# Reshaping a minibinder against an RNA polymerase sigma factor

The starting design was a 91-residue minibinder that laid two helices against an RNA polymerase sigma factor from Bacillales.

Target sequence, possibly one domain of the protein: MELELHETNEAIMERIMNEYGRRVVHLVYLIVKNRTSAEDIAQEVFVKVYRHLPSFRGESSIQTWIYRIAINEAKKHVRSWYVRNIFPSLFGENLHTQKEQDETEPLVMKQVERKEFVQLVLKLPLSYRQVIILHYYQDLSIEEVSHVLETSQGAVRNKLYRGRKKLKQMLEREGLSWTSIKN

Starting binder sequence: MSEQERLLIEVKRSLLKYAGAAADINMTKADPQSQRDLKDLSALLKQAVAEYIRMKAAHRTGDDRAYAAAFRNFLRLRELIEASVEKIQRR

A model of the two together, with the target as the first chain:
């Protein structure tokens, strides 16, 4: 997506929401593993995009910039949840009356296409999972993934290799093959 | 503020720092050994939080002896926690 010279910030924001709205929710969902949290986090992402759009200087693509914000917000949520879930006494005994952990049962019951594969992706450690999400679900090239994650293309390739190897092992334990998922 | 109150603030700050480090390890270290070591680290952290809670209770009741005992236990656990975090992060 390219920005036009005379386009107002509101017009730019409308195009951003149309193109990235669902993609950001999906990206964030596959990181935080909770639909309600993903929708709330995506709203926060686009509030930040709106606030900072006037100062965006084009040092990266608009896609890279939005996805960096989305990844950072999603990771903050995961970190906060981990701390609160493991050490609730630091925040008071009633802070974790509601579970925000991995909610695999509700997702499985929702009958999403390729749900067995998505469930395996959700089981990956985050470092592998985020490269799989960006490359295979968001259709980013290795180079684009490296820009979003602020790492080398070599590191991206290595994490994709290790993530795919782990997924293959999980598929074999479920009696599935990699080729059956492509179909 | 009192010395006990100042120490409670610093202990809580340290525990939040260590909990954050554990979260970062969980997010970035996928290998089985790091995950096993993280489990051990988390157990140490839970014990240190329990000492912090004992310090708070002792402070509220004016029990200086219980406060000092809990703080000593926290210091011992802190050394183990710091060593564990460093070991995992160095890998």
């Amino acid at each position: 997506m390219e920005l036009e010279l005379h386009e107002t910030n509101e017009a730019i924001m409308e195009r951003i929401m149309n193109e990235y709205g669902r993609r950001v929710v999906h990206l964030v969902y596959l990181i935080v593993k909770n639909r309600t949290s993903a929708e709330d986090i995506a709203q926060e992402v686009f509030v930040k995009v709106y606030r900072h759009l006037p100062s965006f200087r084009g040092e990266s693509s608009i896609q890279t910039w939005i996805y960096r914000i989305a990844i950072n917000e999603a990771k903050k949520h995961v970190r906060s949840w981990y701390v609160r879930n493991i050490f609730p006494s630091l925040f008071g005994e009633n802070l974790h009356t509601q579970k925000e952990q991995d909610e695999t049962e509700p997702l499985v019951m929702k009958q999403v296409e390729r749900k067995e594969f998505v469930q395996l992706v959700l089981k990956l450690p985050l470092s592998y999972r985020q490269v799989i999400i960006l490359h295979y679900y968001q259709d980013l090239s290795i180079e684009e993934v490296s820009h979003v994650l602020e790492t080398s293309q070599g590191a991206v390739r290595n994490k994709l290799y290790r993530g795919r190897k782990k997924l293959k092992q999980m598929l074999e334990r479920e009696g599935l093959s990699w080729t059956s998922i492509k179909n | 503020m009192s010395e006990q109150e100042r120490l409670l603030i610093e202990v809580k700050r340290s525990l939040l720092k260590y909990a954050g480090a554990a979260a970062d390890i969980n997010m970035t270290k996928a290998d089985p050994q790091s995950q096993r070591d993280l489990k051990d680290l988390s157990a140490l952290l839970k014990q240190a939080v329990a000492e912090y809670i004992r310090m708070k209770a002792a402070h509220r009741t004016g029990d200086d002896r219980a406060y000092a005992a809990a703080f000593r236990n926290f210091l011992r656990l802190r050394e183990l926690i710091e060593a564990s975090v460093e070991k995992i992060q160095r890998r």

On binder helix 1, Leu15, Leu16 and Ala19 covered the target's hydrophobic Val83, Phe87, Leu90 and Phe91. Binder Ala23, Asn26 and Met27 gathered around target Val78, Arg79 and Tyr82, and binder Asp24 formed a salt bridge with that arginine. Ala30, in the binder's loop, met target Pro125 and Tyr128, while helix 2 rested against target Phe87, Ser89 and Leu90.

All structures and effects described here are computed predictions, plausible but unverified by measurement. Each mutant was made from the template, meaning the best design so far, and compared with it.

## Helix 2 beside target Tyr82

The prediction for S42A was that binding went up. Binder Ser42 had grazed target Tyr82 and Phe87, and alanine brushed Ile86 as well. Removing a hydroxyl probably suited these largely nonpolar neighbours. This mutant became the template.

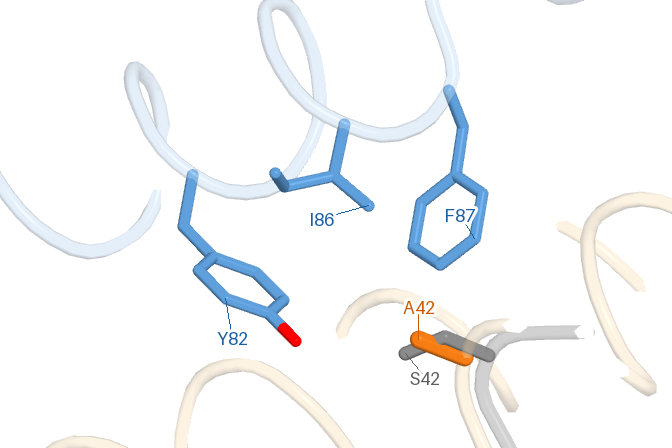
S42A beside target Tyr82, Ile86 and Phe87, with the old side chain in gray, the new one in orange and target residues in blue. Here and below, any dashes link polar atoms that lie close in one sampled model; the text goes by what most predictions agree on, which may be fewer bonds.

With A42D in place, predicted binding was weaker than for the template. Aspartate traded alanine's light contacts for a hydrogen bond to target Tyr82, which may not have repaid the cost of drawing a charge out of water. Ala42 stayed.

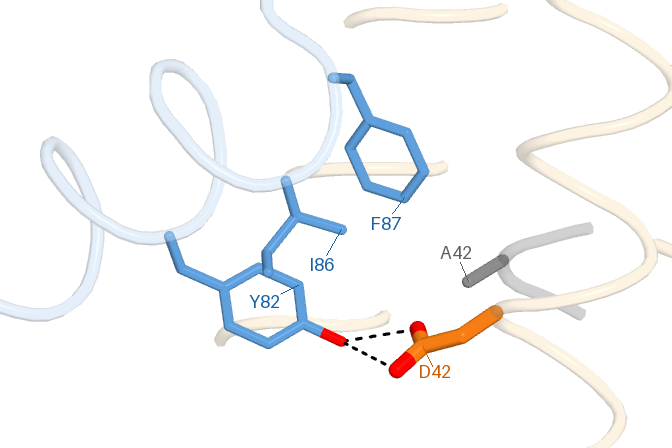
A42D with target Tyr82, Ile86 and Phe87.

## Helix 1 around target Arg79

With A23R, D24T and I53R, the binder was expected to bind far less tightly. The mutant could not be placed reliably on the target, so its contacts were unknown. D24T removed the charge paired with target Arg79, A23R put a bulky positive residue beside that arginine, and I53R altered the neighbour of target Ser89. Repulsion was plausible, but no single mutation could be blamed, and none was kept.

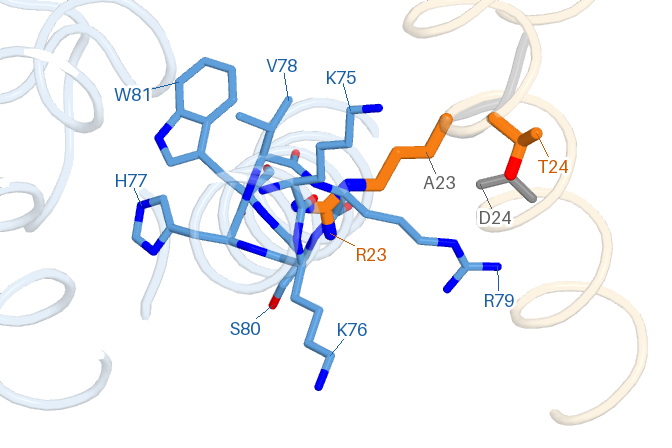
A23R and D24T, with the mutant laid onto the earlier design's pose, beside target residues Lys75 to Trp81.

As a result of M27W, modelled affinity fell sharply. In the template, binder Met27 reached target Lys75, Val78, Arg79 and Leu126, whereas tryptophan retained only Val78. The rigid ring apparently could not follow the space that flexible methionine filled, and Met27 remained.

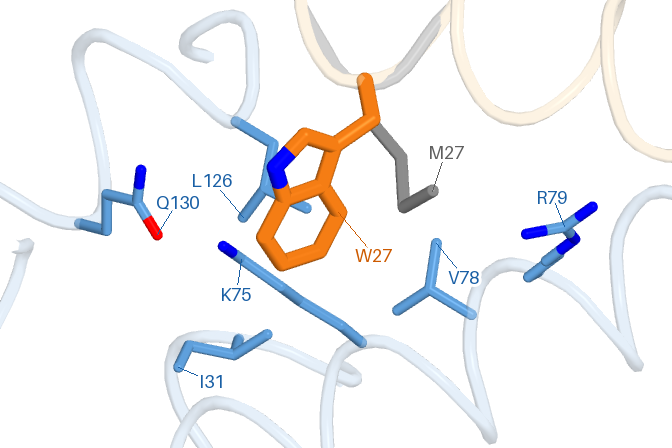
M27W among target Ile31, Lys75, Val78, Arg79, Leu126 and Gln130.

For A19Y, A23G and A42L, the computed verdict was that binding went far down. No dependable arrangement of the complex emerged. Binder Ala19 had sat against target Val83 and Phe87, and binder Ala23 against target Arg79 and Tyr82. Tyrosine and leucine may have crowded the interface, while glycine may have loosened the helix. The template kept its alanines.

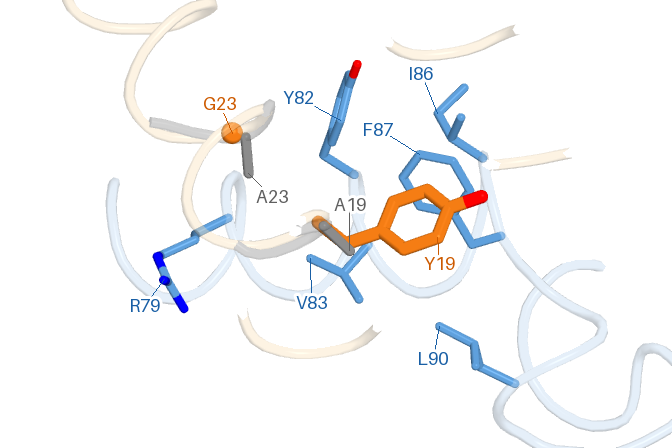
A19Y and A23G with target Arg79, Tyr82, Val83, Ile86, Phe87 and Leu90.

With L16G, D24E and N26H in place, predicted binding was much weaker than for the template. The original residues had engaged target Phe91, Arg79 and Tyr82, respectively, but the mutant's position was uncertain. Losing leucine's hydrophobic surface or lengthening the salt-bridging side chain could have hurt, as could the histidine. All were discarded.

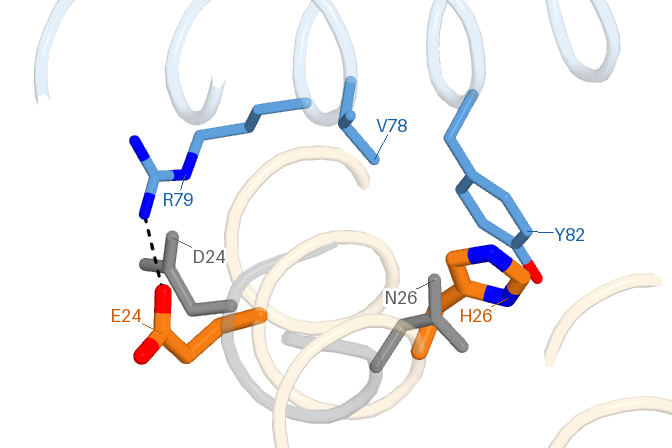
N26H and D24E near target Val78, Arg79 and Tyr82.

## The edges at target Ser89 and Tyr128

With I53E, the binder was expected to bind more tightly. Isoleucine had leaned on target Ser89, and glutamate formed a hydrogen bond with it, probably a better match for a polar residue. Helix 1 contacts also shifted: binder Lys12, Leu15 and Leu16 gained target Phe87, while binder Leu15, Leu16 and Ala19 lost target Leu90, Phe91 and Phe87, respectively. Either change could have contributed. I53E joined S42A in the template.

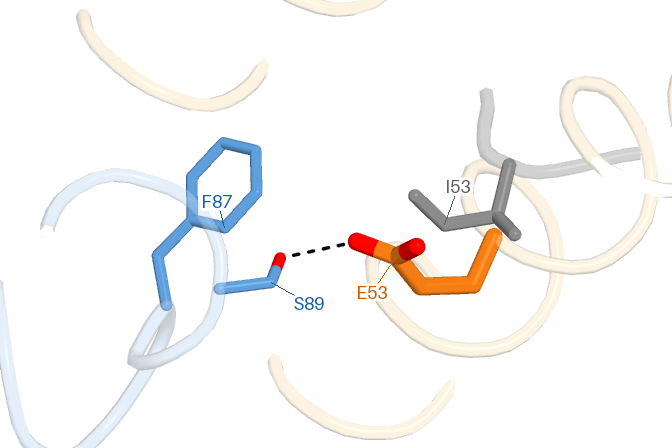
I53E beside target Phe87 and Ser89.

As a result of Y18D, N26F and A30G, predicted affinity increased. Binder Asn26 had met only target Tyr82, but phenylalanine spread across Val78, Trp81 and Tyr82. Binder Gly30 merely skimmed target Pro125, Ser127 and Tyr128, while its neighbour Asp31 gained a backbone hydrogen bond to that tyrosine. Binder position 18 had no lasting contact before or after, and binder Lys46 lost target Asn85. The broader aromatic contact and the new hydrogen bond were both plausible causes, though neither was tested alone. All three mutations entered the template.

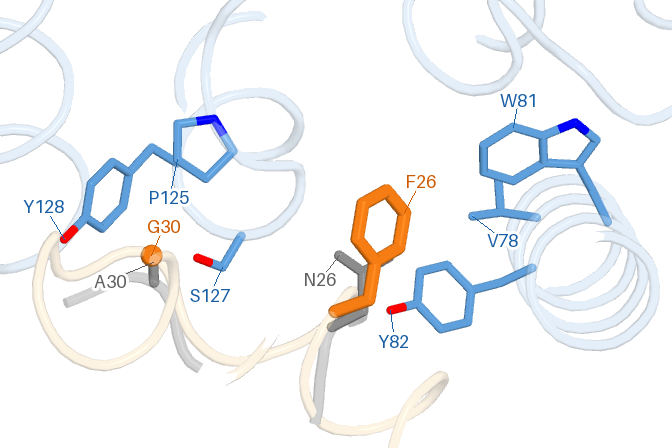
N26F and A30G with target Val78, Trp81, Tyr82, Pro125, Ser127 and Tyr128.

## Both helices around target Ile86 and Phe87

The prediction for L16Y, A22W and V49I was that binding dropped steeply. Binder Tyr16 kept target Leu90 but exchanged Phe87 for Phe91. Binder Trp22 pressed against target Ile86 and Phe87, where alanine had hardly reached Tyr82 and Ile86, and binder Ile49 added target Leu90. Other contacts formed, but binder Lys12 and Leu15 lost target Phe87, and binder Ala23 lost target Tyr82. The extra bulk may have disturbed the fit, and the template was unchanged.

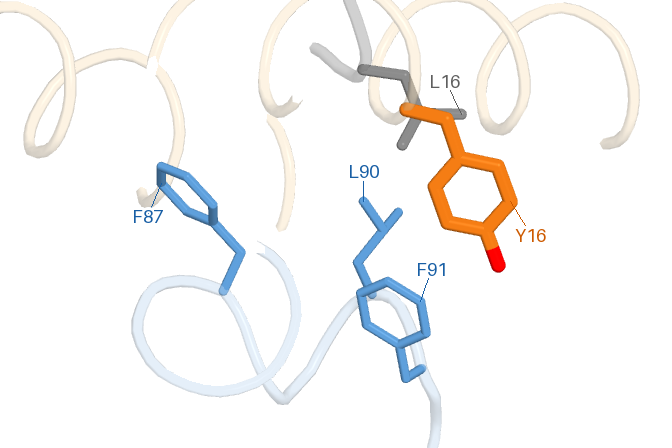
L16Y with target Phe87, Leu90 and Phe91.

With A23M, L38M and K46Y in place, modelled binding was far weaker than for the template. Binder Ala23 and Leu38 had both touched target Tyr82, and binder Lys46 had lain against target Ile86. The mutant gave no trustworthy binding geometry, so crowding by methionine at 23 or tyrosine at 46 remained a guess. None was carried forward.

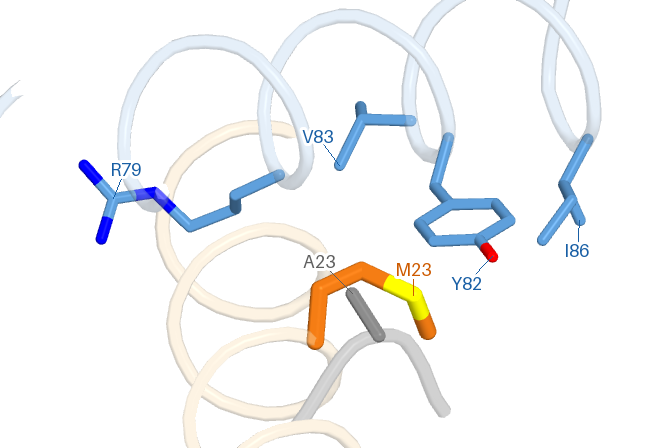
A23M with target Arg79, Tyr82, Val83 and Ile86.

With K46L alone, the binder was expected to bind much less tightly. Leucine met target Phe87 instead of Ile86. Binder Lys12, Leu15 and Leu16 all left that phenylalanine, and helix 1 regained the contacts it had lost with I53E. Lysine's long side chain may have helped maintain the template's arrangement, and it was retained.

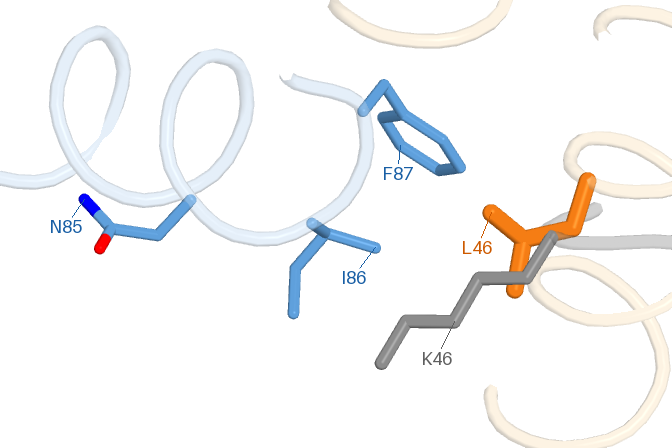
K46L beside target Asn85, Ile86 and Phe87.

## The middle of helix 1

As a result of A19V, predicted affinity roughly held. Valine kept target Val83 and added Ile86, but binder Lys12 lost target Phe87 and binder Phe26 lost target Trp81. The gains and losses may have cancelled, and Ala19 stayed.

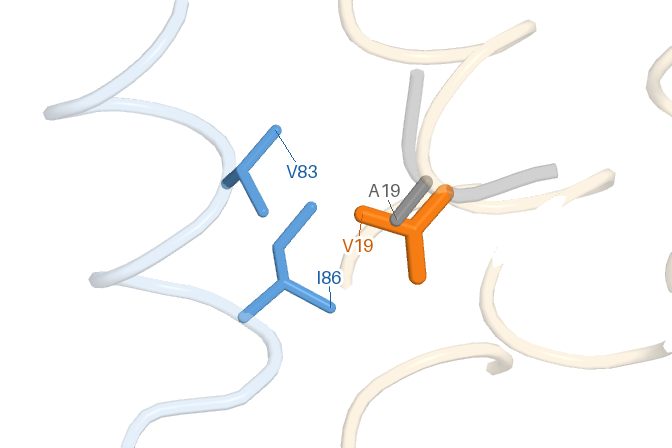
A19V with target Val83 and Ile86.

For D24S, the computed verdict was that binding went sharply down. Serine only brushed target Arg79, where aspartate had formed a salt bridge. Binder Lys12, Leu15 and Leu16 also lost target Phe87, and new contacts, including a backbone hydrogen bond from binder Gly30 to target Ser127, did not compensate. This single mutation suggested that the charge pair anchored the helix. Asp24 was kept.

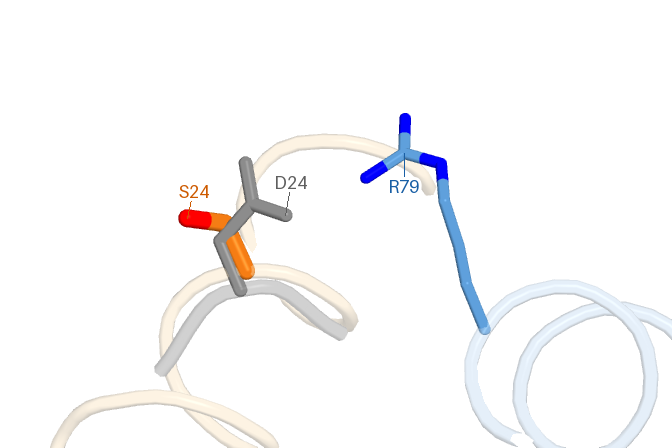
D24S beside target Arg79.

With G20Y in place, predicted binding was about the same as for the template. Tyrosine settled against target Arg79 and Val83, which glycine had scarcely reached, and binder Val49 gained target Ile86. The contacts did not explain why this brought no benefit. The template kept Gly20.

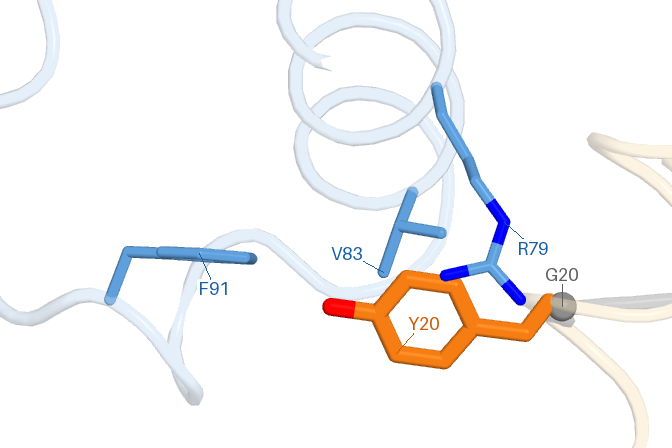
G20Y with target Arg79, Val83 and Phe91.

With A22Y, the binder was expected to bind far less tightly. Alanine had made only glancing contact with target Tyr82 and Ile86, and the mutant could not be positioned with confidence. As the earlier mutant containing A22W had hinted, there was probably too little room for a large ring. Ala22 remained.

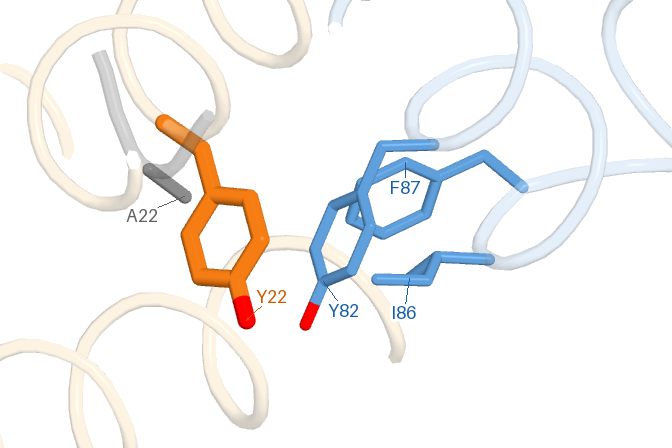
A22Y with target Tyr82, Ile86 and Phe87.

## The whole interface

The best design carried Y18D, N26F, A30G, S42A and I53E. It was predicted to bind far better than the starting design, with a confidently modelled interface.

Final binder sequence: MSEQERLLIEVKRSLLKDAGAAADIFMTKGDPQSQRDLKDLAALLKQAVAEYERMKAAHRTGDDRAYAAAFRNFLRLRELIEASVEKIQRR

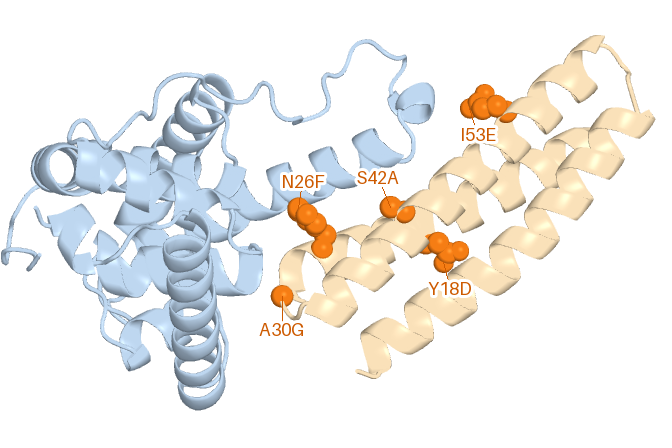
The final complex, with the target in pale blue, the binder in pale orange and side chains that differ from the start as orange spheres.

On binder helix 1, the predictions favored aspartate at 24 to pair with target Arg79, and flexible methionine at 27 among target Val78, Arg79 and Leu126. Phenylalanine at 26, against target Val78, Trp81 and Tyr82, was favored as part of a set with binder Asp18 and Gly30. On helix 2, they favored small, nonpolar alanine at 42, lysine at 46 against target Ile86, and hydrogen-bonding glutamate at 53 beside target Ser89. Binder Lys12, Leu15, Leu16, Val49 and Tyr52 supplied a largely hydrophobic setting for target Phe87.

The predictions argued against removing the charge at binder position 24, adding an acid at 42, placing leucine at 46, or putting large rings at 22 or 27. Alanine was the safest choice at 23, although its replacements were tried only in combination. Valine at 19 and tyrosine at 20 were tolerated without gain, so added contact alone did not ensure better predicted binding.